User: The target is a RusA-like Holliday junction resolvase.

Target sequence: MNKPMTIMLPIVPPTKTHQNKKIVHIGEHAKLADTKELKLVISDYLTLLKPYQPARPLTGPVSLKLAFVWPYRKSEPKKKRIGLIPKTTKPDWDNLAKTLQDVMTRLRFWEDDAQVYSASVDKWWGEEPQITITVQEGSEP

Starting binder sequence: NEELLQKYLRMWKAIQVRIAELQEAADDAGGGDGSPDDQAELARLLDANDETRNIIAAIIDRMLQ

Predicted starting complex, target first:
Amino acid sequence: MNKPMTIMLPIVPPTKTHQNKKIVHIGEHAKLADTKELKLVISDYLTLLKPYQPARPLTGPVSLKLAFVWPYRKSEPKKKRIGLIPKTTKPDWDNLAKTLQDVMTRLRFWEDDAQVYSASVDKWWGEEPQITITVQEGSEP
Amino acid sequence: NEELLQKYLRMWKAIQVRIAELQEAADDAGGGDGSPDDQAELARLLDANDETRNIIAAIIDRMLQ
């Protein structure tokens, strides 16, 4: 097993994700397009992940662990602001993972996102807003 | 440039916290866009987020050479 690489993005996770695409018309055809908000999220990710680009993309099986931490809600009583609280509201975990994985693919962290064979995604409320990405390439003994 | 980067990262995160507050308040109120005042503030915050990111990107680019 290769040692995992952990990246911490010091940002608040987005509320707008892949699910925020809109229908636009190109001639007589309709297609989905990124909203302004989604485009901004993608740009934020590109900016922060650029320094972590590997010299060469991973070519083996990839395991991902993603943790998205939003700031505690203002309605959360201060005495209950302890540790990580599960976030059970939108955005959906799969849409969050999709956007981030697409950006990492664009930045050539791996050759093809199909290499990602295993992923876990946590959504939390917490004291320190951030996104933590753990990337591990498997190897056969 | 590390000290300057950390200053802008803190500013950037503060903008994002306010954006998240407005978006969560709209969701709590039934998923609408919020009040016109909130919509105007959100638009300004999204622009400020973009401007701050551009500054951060420029700092990162200089550090990477």

Reply: All structures and binding effects discussed here are computed predictions, not experimental measurements.

User: What happens on changing binder Ile56 to Arg?

Reply: Predicted binding is greatly reduced. Ile56, in helix 2, only grazes target Thr47, and the Arg mutant cannot be placed reliably on the target. A long, charged side chain may not fit here, but there are no dependable contacts to confirm that.

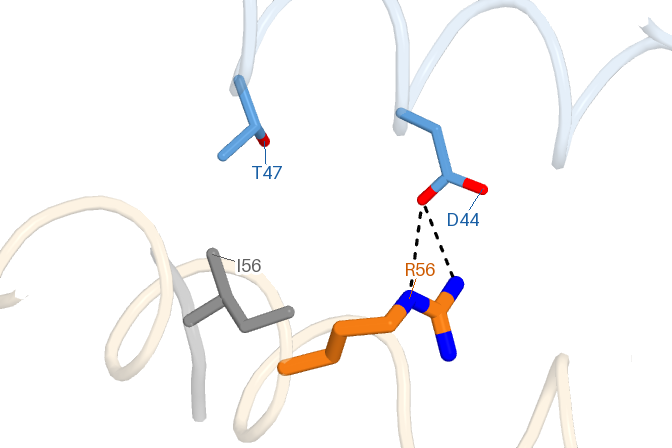
Binder Ile56 to Arg, with the old side chain gray, the new one orange, and target Asp44 and Thr47 blue. Here and below, any dashes link polar atoms that lie close in one sampled model; the description keeps to bonds found in a majority of the models.

User: What about Asp50 to Glu?

Reply: Predicted binding is essentially unchanged. Asp50, in helix 2, rests against target Leu40, while Glu finds no lasting partner, suggesting that this contact is dispensable. The parent sequence stays as it is.

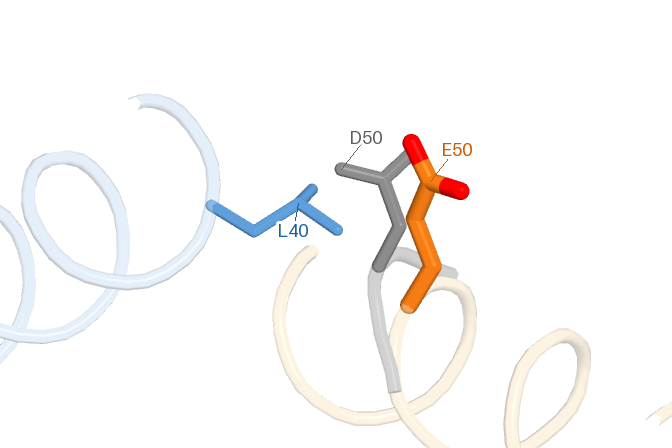
Binder Asp50 to Glu, with target Leu40.

User: And Asp28 to Glu?

Reply: This mutant comes out ahead in the prediction and becomes the parent sequence. Asp28, in helix 1, has no stable contact, whereas Glu forms a salt bridge with target Arg73 and a hydrogen bond to target Ser75. The extra methylene probably brings the carboxylate within reach of that loop.

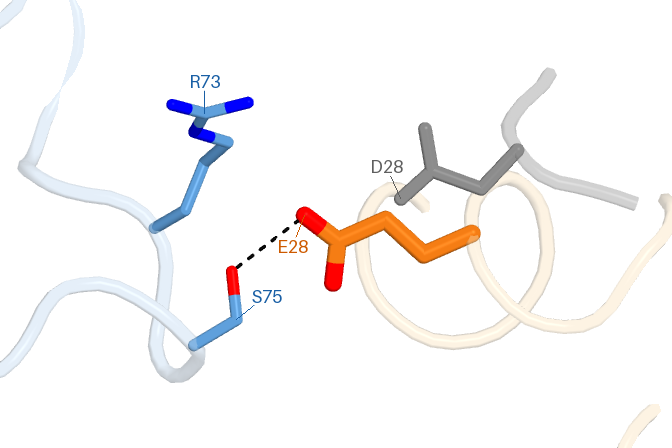
Binder Asp28 to Glu, with target Arg73 and Ser75.

User: How does Leu9 to Ala fare?

Reply: It underperforms badly in silico. Leu9, in helix 1, lies against target Pro10. Ala loses that contact, and binder Lys13 also comes off the proline. A methyl group is probably too short to cover the nonpolar ring.

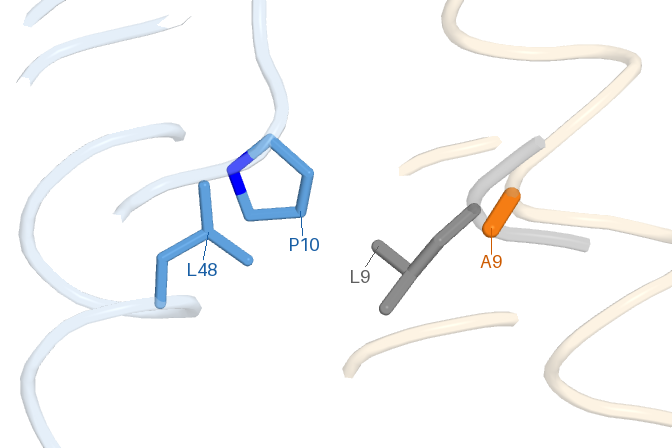
Binder Leu9 to Ala, with target Pro10 and Leu48.

User: What does Gln23 to His do?

Reply: Predicted binding is improved, and His23 joins the parent sequence. Gln23, in helix 1, merely brushes target Thr15, while His sits against target Thr15 and Lys16 and hydrogen-bonds to Glu37. Its ring plausibly supplies both packing surface and a polar partner. Helix 2 may contribute too, as binder Leu46, Asn49 and Asp50 gain contacts with target Glu37, Asp44 and Leu40, respectively, although binder Leu9 leaves target Pro10.

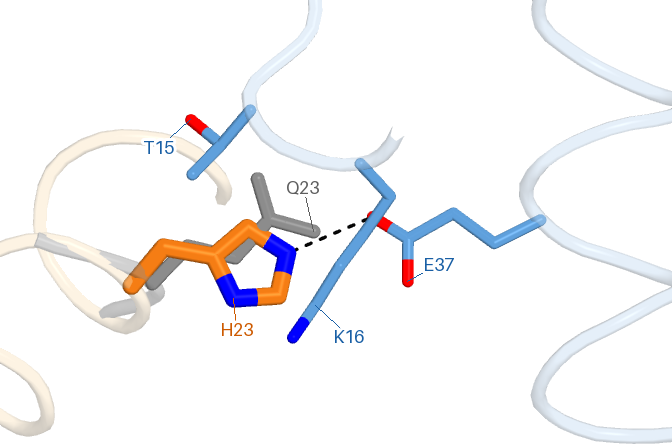
Binder Gln23 to His, with the old binder superimposed on the new pose beside target Thr15, Lys16 and Glu37.

User: What is the effect of Asp27 to Glu?

Reply: The predicted effect is neutral, so Asp stays. Asp27, in helix 1, has no regular partner, and Glu only skims target Lys90, apparently too lightly to matter.

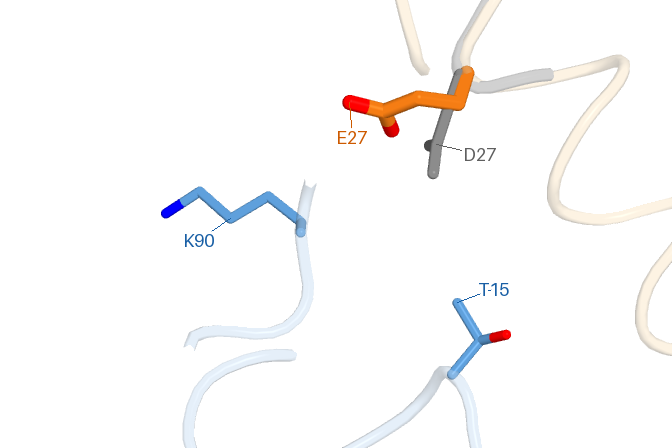
Binder Asp27 to Glu, with target Thr15 and Lys90.

User: And Leu64 to Met?

Reply: It comes out about level in the prediction and is not kept. Both side chains meet target Pro51 from the end of helix 2, so either hydrophobic residue seems adequate.

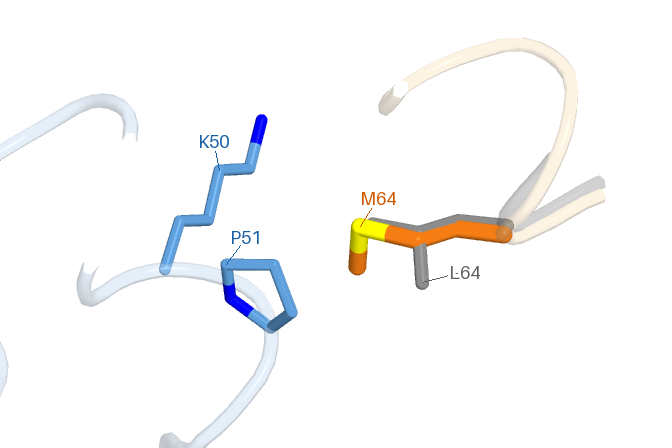
Binder Leu64 to Met, with target Lys50 and Pro51.

User: How about Leu42 to Phe?

Reply: The replacement is predicted to be harmless, with no gain to carry forward. Leu42, in helix 2, makes no consistent target contact. The larger Phe reaches target Glu37, but an aromatic ring probably gains little beside a carboxylate.

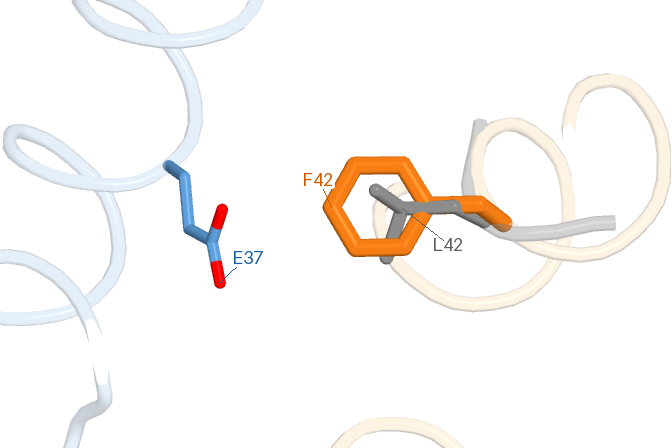
Binder Leu42 to Phe, with target Glu37.

User: What happens with Trp12 to Leu?

Reply: This mutant outperforms the parent sequence in silico and takes its place. Trp12, in helix 1, presses against target Ile11, Asp44 and Leu48, whereas Leu hardly reaches Ile11. Meanwhile, binder Gln16 gains a hydrogen bond to target Asp44, binder Leu9 returns to target Pro10, and binder Arg53 trades its salt bridge with target Asp44 for a hydrogen bond to Thr47. Removing the bulky indole may let these neighbours settle better.

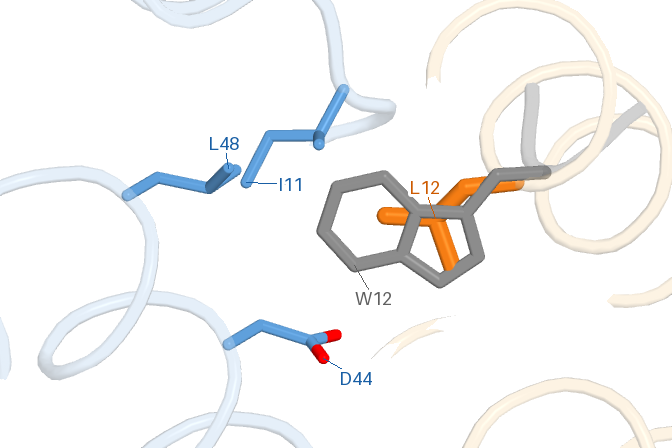
Binder Trp12 to Leu, with target Ile11, Asp44 and Leu48.

User: What about Gln16 to Phe?

Reply: The predicted effect is strongly negative. Gln16, in helix 1, nestles against target Ile11 and Val12 and hydrogen-bonds to the Val12 backbone and to Asp44. Phe touches the same residues but cannot make those bonds, which probably leaves the target's polar groups unsatisfied.

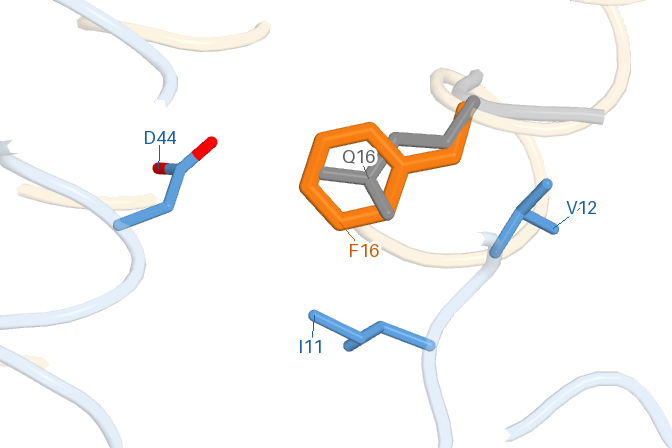
Binder Gln16 to Phe, with target Ile11, Val12 and Asp44.

User: And Gln16 to Asp?

Reply: It comes out far behind in the prediction. Asp still touches target Val12, but loses Ile11 and the hydrogen bonds, and puts a negative charge near target Asp44. Together with the Phe mutant, this suggests that the site needs the reach and hydrogen-bond donation of the Gln amide.

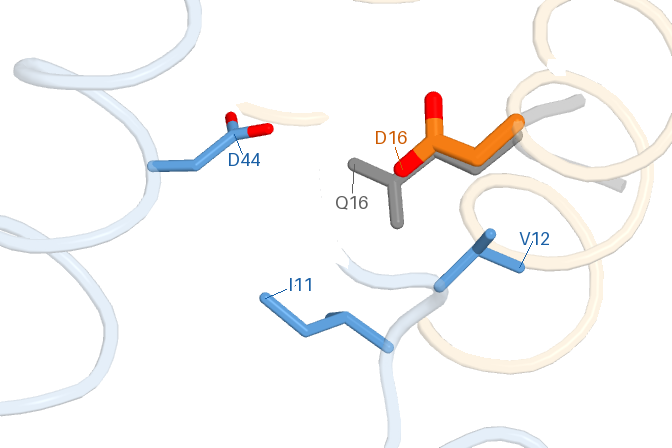
Binder Gln16 to Asp, with target Ile11, Val12 and Asp44.

User: How does Arg53 to Tyr compare?

Reply: Predicted binding is sharply reduced. Arg53, in helix 2, lies along target Ser43, Asp44 and Thr47, hydrogen-bonding to the last. Tyr stays against Ser43 and Thr47 but gives up that bond and the Asp44 contact. A flexible, positive side chain likely suits this polar, acidic patch better than a rigid, neutral ring.

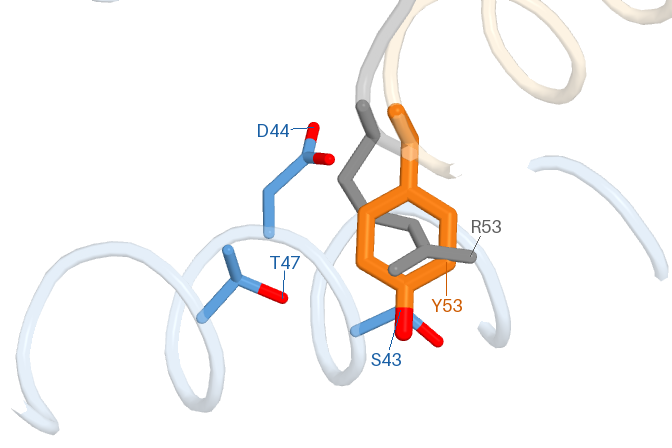
Binder Arg53 to Tyr, with target Ser43, Asp44 and Thr47.

User: What does Leu46 to His do?

Reply: It is predicted to be harmful. Both residues contact target Glu37 and Leu40 from helix 2, but the more polar His may be a poorer match for Leu40. Binder Asp50 also loses touch with that leucine, among other shifts, so the cause is uncertain.

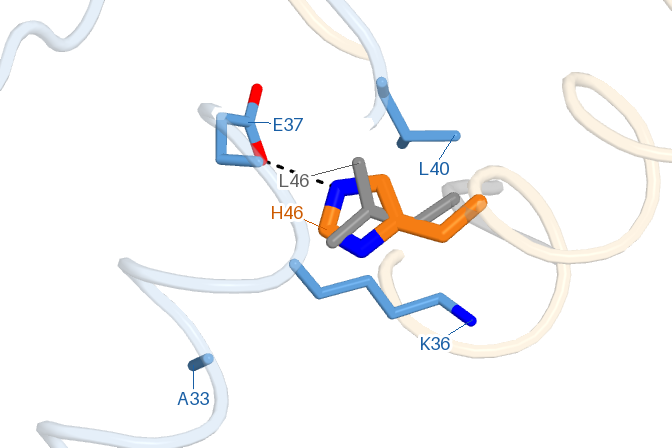
Binder Leu46 to His, with target Ala33, Lys36, Glu37 and Leu40.

User: What about Leu9 to Gln?

Reply: Predicted binding is about the same, and Leu stays. Gln preserves the contact with target Pro10 that Ala loses, so side-chain length appears to matter more here than strict hydrophobicity.

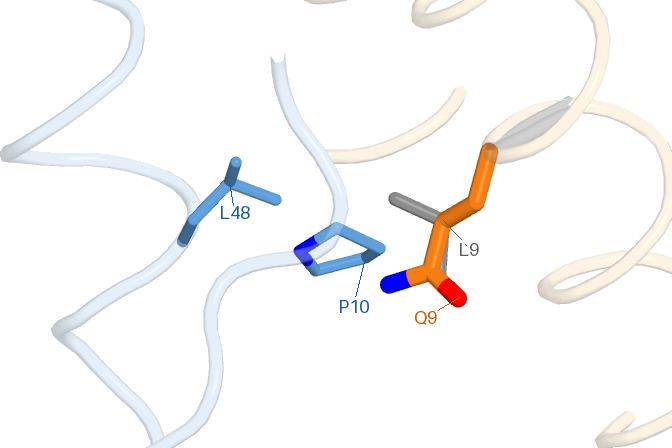
Binder Leu9 to Gln, with target Pro10 and Leu48.

User: And Glu21 to Ala?

Reply: This mutant roughly matches the parent sequence in silico and is not adopted. Glu21, in helix 1, leans on target Lys74, and Ala does not. Binder Arg18 also ceases to sit near that lysine, so reduced repulsion may offset the loss.

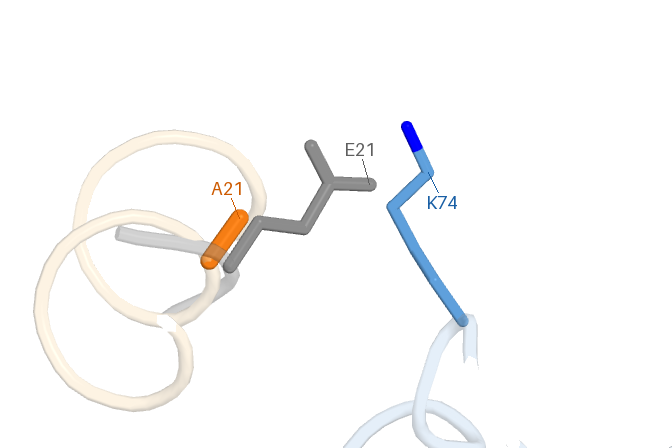
Binder Glu21 to Ala, with target Lys74.

User: How does Asp33 to Ile fare?

Reply: The predicted effect is negligible, leaving the parent sequence as it is. Asp33, in the binder's loop, has only glancing contact with target Lys22, and Ile finds no steady partner, so little seems to be at stake.

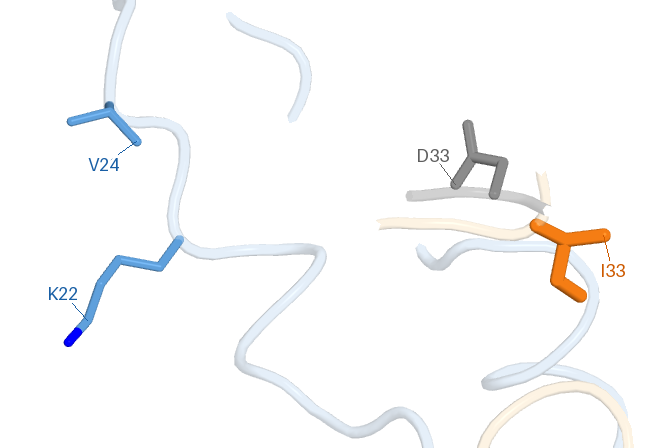
Binder Asp33 to Ile, with target Lys22 and Val24.

User: What happens with Gly32 to Tyr?

Reply: Predicted binding is effectively unchanged, so Gly remains. Neither residue engages the target persistently from this loop position, which probably explains why the added ring brings nothing.

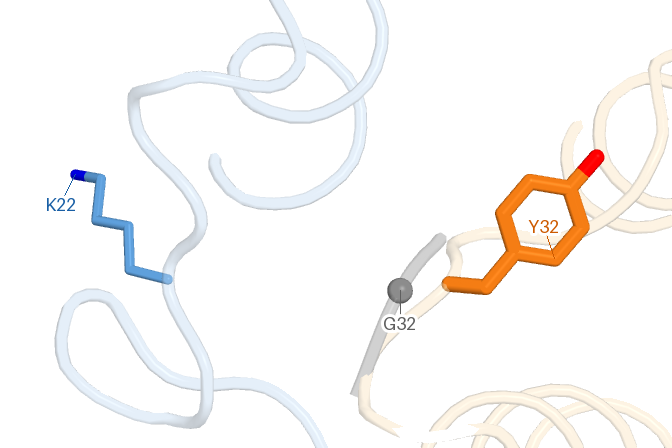
Binder Gly32 to Tyr, with target Lys22.

User: How about Asp50 to Phe?

Reply: The replacement is predicted to be neither helpful nor harmful, and it is not kept. Phe rests on target Leu40, as Asp does. A hydrophobic ring might seem the better partner, but this result and the Glu mutant both point to a tolerant position.

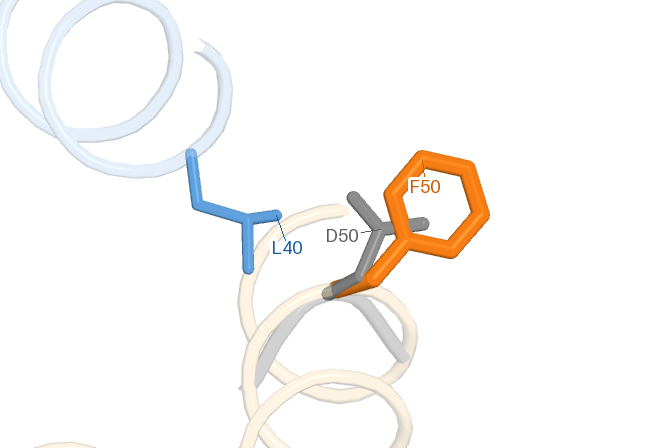
Binder Asp50 to Phe, with target Leu40.

User: What does Leu64 to Met do in the current parent sequence?

Reply: It again comes out about even in the prediction, and Leu is retained. Both side chains lie against target Lys50 and Pro51, apparently offering similar nonpolar surface.

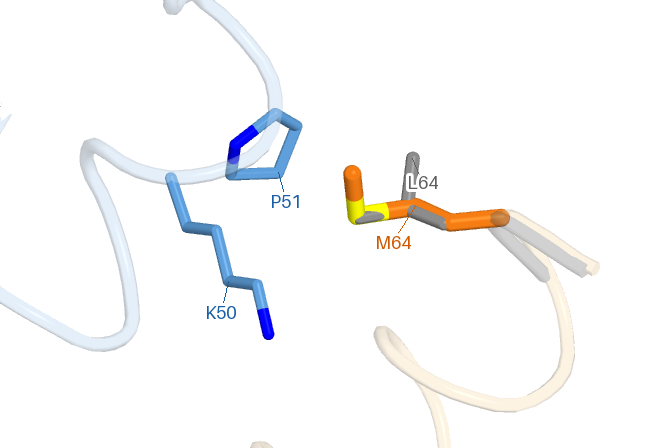
Binder Leu64 to Met, with target Lys50 and Pro51.

User: Which design is best overall, and what does this target want from a binder?

Reply: The best design combines Asp28 to Glu, Gln23 to His and Trp12 to Leu. Its predicted binding is greatly improved over the start, and its interface is modelled with confidence.

Its sequence is: NEELLQKYLRMLKAIQVRIAELHEAADEAGGGDGSPDDQAELARLLDANDETRNIIAAIIDRMLQ

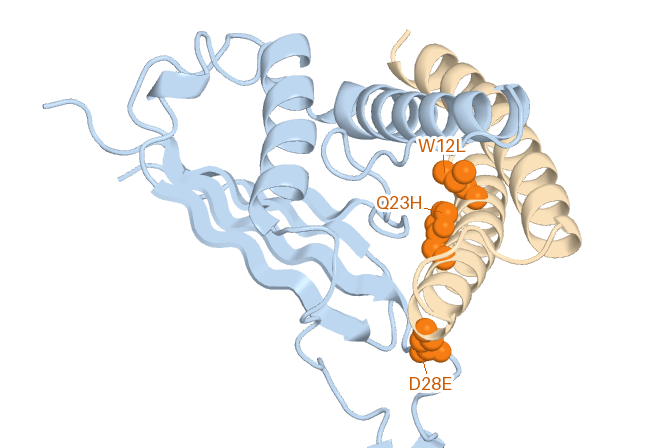
The final complex, with the target pale blue, the binder pale orange, and the side chains that differ from the start as orange spheres.

On binder helix 1, the predictions favor Gln16, whose amide bonds to the target's Val12 backbone and Asp44, and a side chain at position 9 long enough to reach target Pro10, such as Leu or Gln. They also favor Leu over the bulkier Trp at 12, His at 23 facing target Thr15 and Glu37, and Glu at 28 reaching the target loop around Arg73 and Ser75.

On helix 2, they favor Arg53 along target Ser43, Asp44 and Thr47, hydrophobic Leu46 against target Leu40, and keeping Ile56. Binder Asp47 and Asp61 form modelled salt bridges with target Lys36 and Lys50, though no mutant tests their importance. Binder positions 21, 27, 32, 33, 42, 50 and 64 tolerate the replacements tried without clear gain.

The choices to avoid in the binder, according to the predictions, are a side chain as short as Ala at 9, Phe or Asp in place of the amide at 16, His at 46, Tyr at 53 and Arg at 56.